# Substitutions in a minibinder against Csm2

The binder covers a largely helical surface of the CRISPR system Cms protein Csm2. The target's C-terminal helix and tail supply much of it, mixing small, aromatic and charged side chains, while two other helical stretches add an acidic patch and a basic one.

Target sequence: MPTPPRQQTRNSGHGGSPNPRTIPSPKTIPRSYRGAKGQLDPFWVDQGAEKEATAFSSLPPTQLRRFFGEVKGLARQLDLLTSQDKKQARLERGQAWARIHPQFAMLKSKVVYAQGRLGSKNMPDAFVQFIINHVAWVRSVEDFEVFLAHFEAVVGFHRYLTTAKG

Starting 86-residue minibinder: QTLSAREFGRFILRNPSREIFSAIIRPLRKSKNTRFLYFFLRLLAAFDDGDGDFDFDFDEFEAENFDYDPLFRPARRHLRRRRRRR

Computed backbone of the complex, before any changes:
Amino acid sequence: MPTPPRQQTRNSGHGGSPNPRTIPSPKTIPRSYRGAKGQLDPFWVDQGAEKEATAFSSLPPTQLRRFFGEVKGLARQLDLLTSQDKKQARLERGQAWARIHPQFAMLKSKVVYAQGRLGSKNMPDAFVQFIINHVAWVRSVEDFEVFLAHFEAVVGFHRYLTTAKG
Amino acid sequence: QTLSAREFGRFILRNPSREIFSAIIRPLRKSKNTRFLYFFLRLLAAFDDGDGDFDFDFDEFEAENFDYDPLFRPARRHLRRRRRRR
């Protein structure tokens, strides 16, 4: 007895998209990471960080912590490459960044893969876009340092926004 | 007469509520105290570590001349803190 053609089944899953998913392009950066004198623009740790945390407040904290943890790991690797370590001449910061930059760039493929596996409810488009934007925008160690502060502020605001209503 | 940064941080971590967080964040934004706002957001980010493993070193934080600009990372003075200890 044939099954009615009701719905199947398909990728099992979660509702099919009419178009193949495409990897989004980076957006235009809303502000330079640093001002003309090299100073941090407060936007990155205040309203800009809150805006991102709001846009992906539905992202489970475990997934957010996974990606933030990878970025913190790169920051630690950068510090190790530039410190006076016994067996290795210290790299200049730009050289250290060149060494870790490929690993930073891999975050784009990692976040796209995670969304494919988890679905857009558990890996929101806003978070995928956030990662893709900064992978494209960060070009130097000086940019990465602001991004790290920004991401930390985003995690802080995300905790604020997802804490129990009280 | 006022709480130290360590006492303040521990109070916040022991009493997580949206109302308390808002009562701290809102005035810091209004007064544009970006330095302390970022410090507080770092504290919240550390608290969001669901293992209960809290790895924020209040002694090291208080001992440094905290320059809010995270681009200059706290000086490496903590490598040489002359312990002391006594």

All structures and binding outcomes here are computed predictions, not measurements. Each mutant is made from the running best, initially the starting design. Residues belong to the binder unless marked as the target's.

## 1. F47→Y + R73→H

Is this mutant a stronger or a weaker candidate for binding?

Prediction: Neither; it seems about equivalent and is not kept. Loop residue F47 rests against target R159. Tyrosine preserves that contact and adds a backbone hydrogen bond, to no evident benefit. Position 73, in helix 5, has no lasting target contact with either side chain.

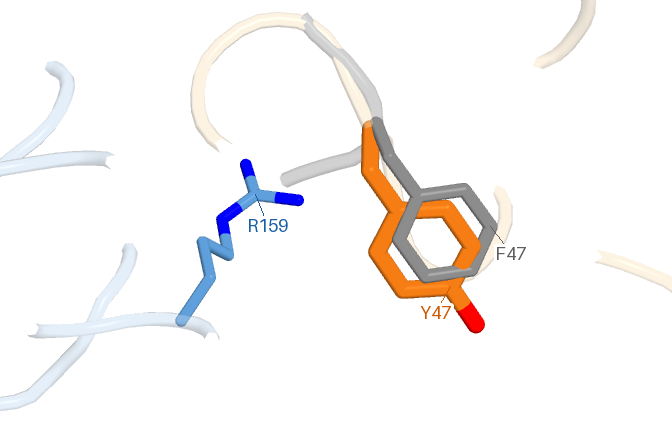
F47→Y beside target R159, with the old side chain gray, the new one orange and target residues blue. Here and below, any dashes link polar atoms that lie close in one sampled model; only those that persist from model to model count as bonds in the text.

## 2. R18→P

Does R18→P retain less affinity than the running best?

Prediction: Yes, it retains less. R18, in helix 2, lies against target Y160 and L161 and hydrogen-bonds to their backbone. Proline touches target T163 and A164 instead. Losing arginine's reach and hydrogen-bond donors probably explains the decline.

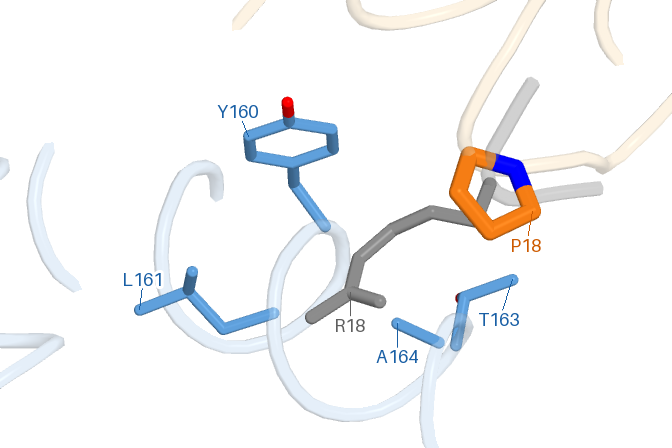
R18→P with target Y160, L161, T163 and A164.

## 3. R18→P + S22→D + A45→N

Do these substitutions hurt binding?

Prediction: Yes, they hurt it. Proline again gives up the R18 hydrogen bonds. D22 in helix 2 gains one to target Y160, N45 in helix 3 gains one to target E152, and Y38 now leans on that glutamate. These additions apparently cannot make up for the arginine.

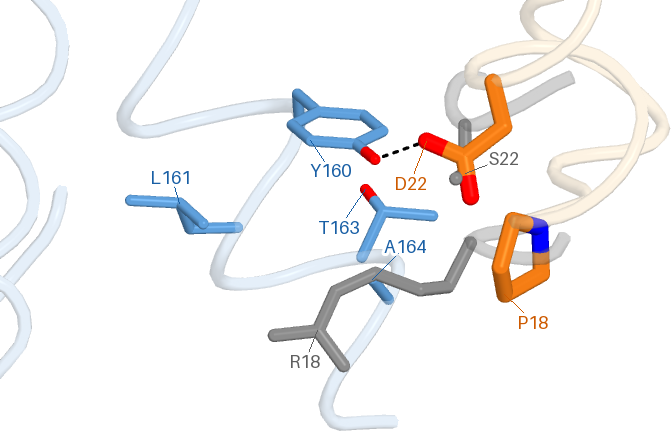
R18→P + S22→D with target Y160, L161, T163 and A164.

## 4. F36→A + F47→A

Does this pair give the target a stronger partner?

Prediction: Yes, a stronger one, which becomes the running best. Position 36, in helix 3, has no stable target contact before or after, and A47 loses phenylalanine's packing against target R159. The contacts do not explain the gain, and neither substitution can be credited alone.

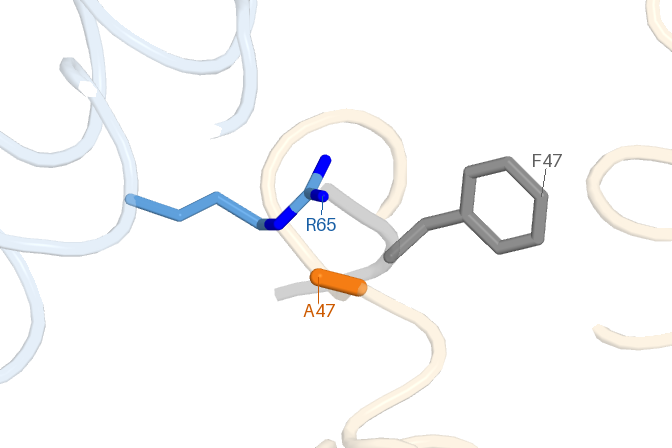
F47→A near target R65, with the old binder laid onto the new pose.

## 5. R18→L

Would R18→L count as an affinity-maturing change?

Prediction: No, it erodes affinity. Here R18 hydrogen-bonds to the backbone of target Y160 and T163 and lies along target Y160, L161 and K165. Leucine keeps only the tyrosine contact. Like proline, it offers no side-chain hydrogen bond, suggesting that this site prefers a long polar residue.

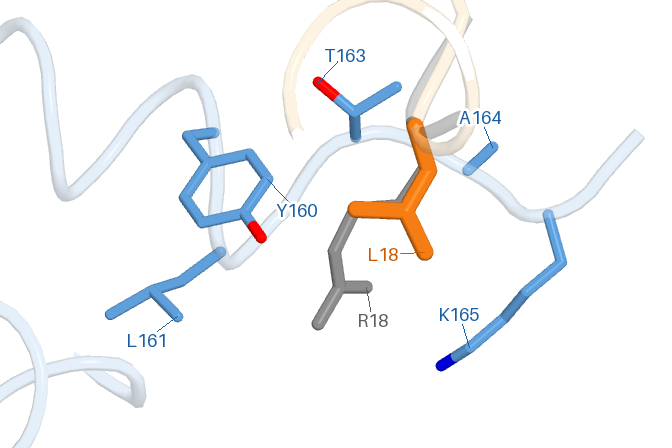
R18→L with target Y160, L161, T163, A164 and K165.

## 6. S17→T + R29→N + T34→M

Does this combination make a stronger or a weaker candidate?

Prediction: Far weaker, it seems, and it cannot be placed reliably on the target. Beforehand, loop residue S17 grazes target T163, T34 in helix 3 meets target P42, and R29 in helix 2 forms salt bridges with target D46 and E50. Neutral asparagine cannot replace those bridges, though the other substitutions may also contribute.

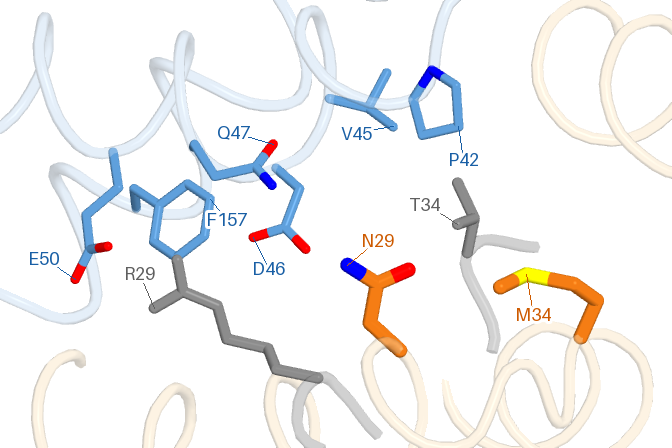
R29→N + T34→M laid onto the earlier pose, near target P42, D46, E50 and F157.

## 7. S22→G + N65→G + R86→Q

Does this mutant hold less affinity than the running best?

Prediction: No, it holds more, and all three substitutions carry forward. Glycine 22 only brushes target Y160, where serine packs. Loop positions 65 and 86 make no steady contact either way. R18 moves its hydrogen bonding from the backbone of target Y160 and T163 to that of target L161, and L71 leaves target L40. None of this clearly explains the improvement.

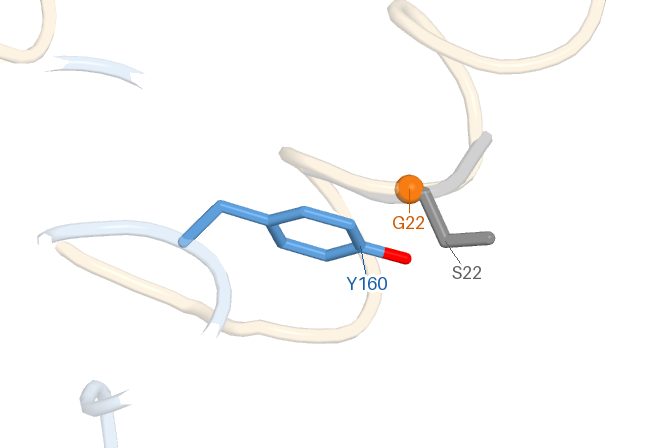
S22→G beside target Y160.

## 8. R29→L

Does R29→L hurt binding?

Prediction: Yes, severely, leaving no trustworthy bound arrangement. Leucine has no charge to pair with target D46 and E50 as arginine does. This lone substitution supports the inference that those salt bridges anchor the binder, and that losing them also harms mutant 6.

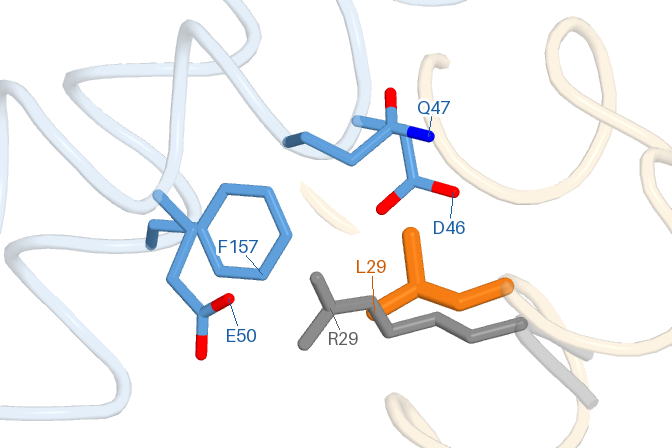
R29→L laid onto the earlier pose, with target D46, Q47, E50 and F157.

## 9. D55→Q

Does D55→Q give the target a stronger partner?

Prediction: No, a roughly equivalent one, so D55 stays. This loop aspartate forms a salt bridge with target K72, whereas glutamine makes no persistent contact. That bridge appears dispensable, perhaps because a loop pays for it in lost mobility.

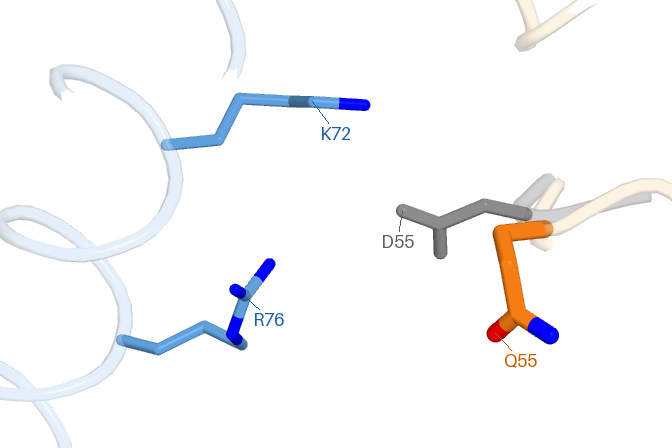
D55→Q with target K72 and R76.

## 10. R82→I

Is R82→I an affinity-maturing change?

Prediction: Yes, it matures affinity and joins the running best. R82, in helix 5, only skims the target's terminal G166, and isoleucine has no regular target contact. The gain belongs to this substitution, but the contacts do not reveal why.

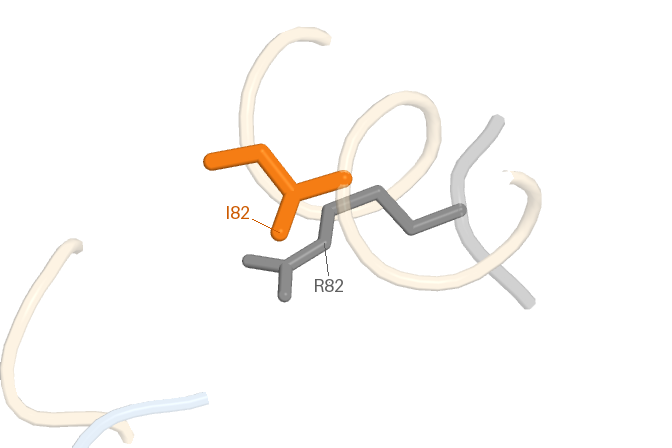
R82→I with the old binder laid onto the new pose and no target residue close enough to draw.

## 11. E19→L + A46→E

Is this mutant a stronger or a weaker candidate?

Prediction: Much weaker, it seems. Loop residue A46 makes a backbone hydrogen bond to target R65; glutamate loses it and brings negative charge near target E152. L44's packing on target R159 and the D55 bridge also go. In helix 2, L19 newly touches target G166 and R18 gains a backbone bond to target A164. Charge repulsion is a plausible cause, though it is not isolated.

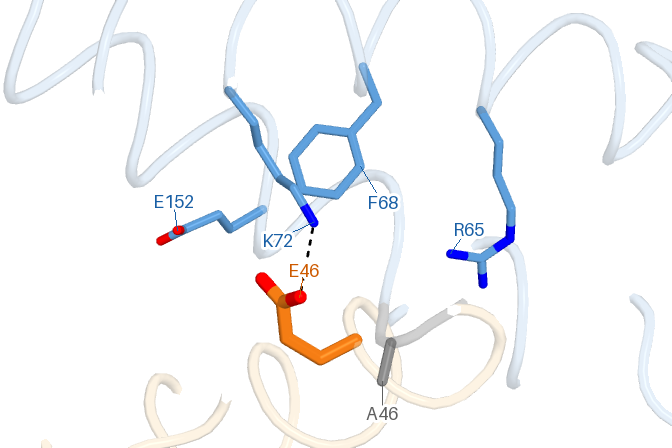
A46→E with target R65, F68, K72 and E152.

## 12. F21→I + R42→F

Does this pair retain less affinity than the running best?

Prediction: Yes, far less. In helix 2, I21 keeps phenylalanine's contact with target Y160 but loses target T163. In helix 3, F42 still touches target E152 but cannot form arginine's salt bridge. A45 and A46 lose their backbone bonds to target R65, which pairs with D48 instead. Either the smaller side chain or the missing charge could be responsible.

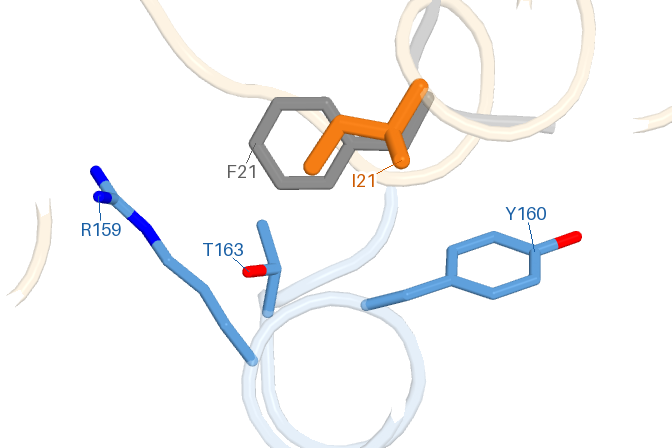
F21→I with target R159, Y160 and T163.

## 13. I25→E

Is I25→E harmful to binding?

Prediction: Yes, greatly, and the binder's placement becomes uncertain. I25, in helix 2, sits against target Y160. Glutamate probably fares badly because it puts a charge that prefers water where a nonpolar side chain meets an aromatic one.

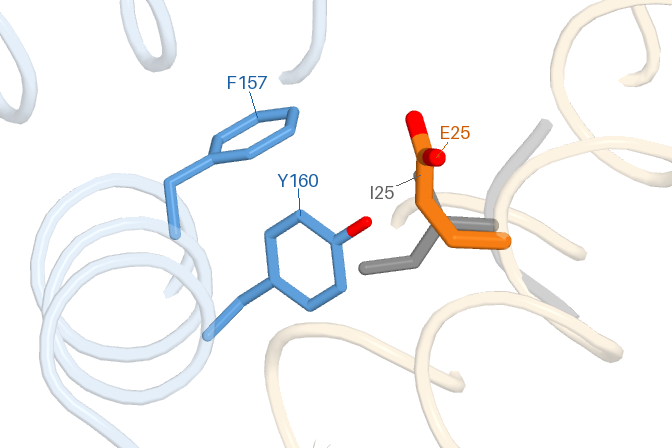
I25→E with target F157 and Y160.

## 14. L13→F + G22→D

Do these substitutions offer the target a stronger partner?

Prediction: No, a weaker one. F13, in helix 1, loses leucine's faint contact with target R159. D22 touches and hydrogen-bonds to target Y160, but R18 leaves target T163, and the backbone bonds from L44 to target R159 and A46 to target R65 disappear. As in mutant 3, an added hydrogen bond does not guarantee improvement.

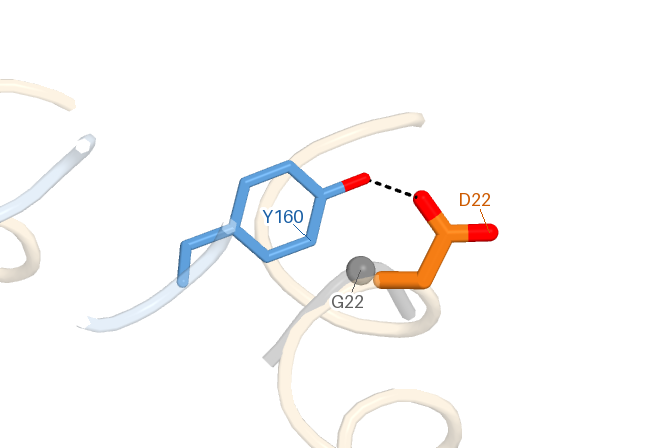
G22→D beside target Y160.

## 15. E19→K + F21→Y + G22→A

Would these helix 2 substitutions mature affinity?

Prediction: No, they erode it. K19 reaches target G166, Y21 preserves contact with target Y160 and T163, A22 settles against target Y160, and A47 meets target R159. However, the same backbone bonds vanish as in mutant 14, which may outweigh the extra packing.

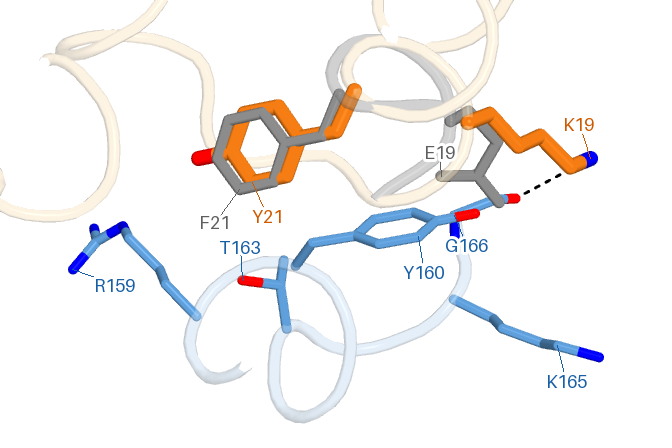
E19→K + F21→Y with target R159, Y160, T163, K165 and G166.

## 16. L44→Y + A46→Q

Does this pair make a stronger or a weaker candidate?

Prediction: Far weaker, it seems. L44, in helix 3, fits against target G156 and R159. Tyrosine also reaches target Y160, while I25 loses that contact and F21 leaves target T163. Positions 44 to 46 all lose their backbone bonds to target R65. The larger ring may crowd the interface, although Q46 could share the blame.

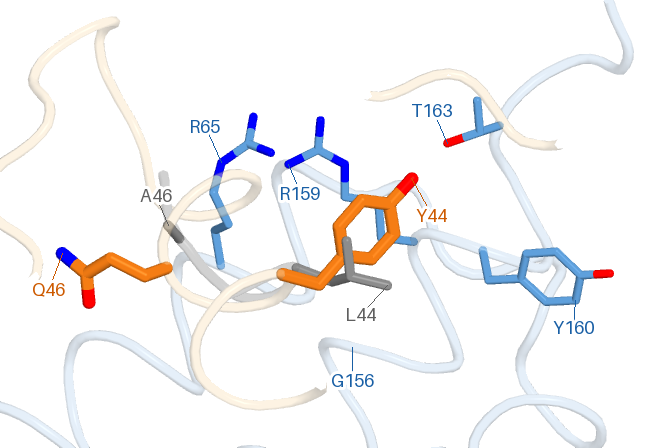
L44→Y + A46→Q with target R65, G156, R159, Y160 and T163.

## What the predictions favor

The best design is mutant 10, carrying S22→G + F36→A + F47→A + N65→G + R82→I + R86→Q. It is predicted to bind far better than the start, with a confidently modelled interface.

Final sequence: QTLSAREFGRFILRNPSREIFGAIIRPLRKSKNTRALYFFLRLLAAADDGDGDFDFDFDEFEAEGFDYDPLFRPARRHLRRIRRRQ

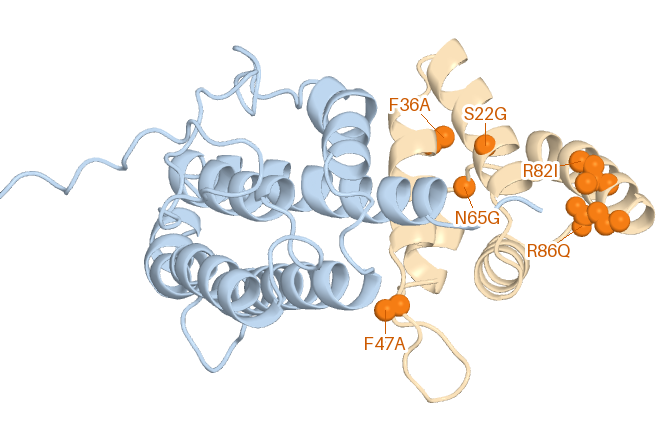
The final complex, with the target pale blue, the binder pale orange and side chains that differ from the start as orange spheres.

The predicted gains come from substitutions that leave little or no direct contact, so their cause is unclear. Helices 2 and 3 carry the interface. Single substitutions give the clearest preferences: arginine at 18 to hydrogen-bond to the backbone at the end of the target's last helix, nonpolar isoleucine at 25 against target Y160, and positively charged arginine at 29 for target D46 and E50.

Combined substitutions suggest, less firmly, keeping aromatic F21, small G22, positive R42 opposite target E152, and compact L44, A45 and A46, with their backbone bonds to target R65. L37, Y38 and L41 also line the interface but are untested.

The predictions favor preserving this core. They disfavor removing its arginines or placing an acid at 25, and possibly also an acid at 46 or extra bulk at 44 and 46.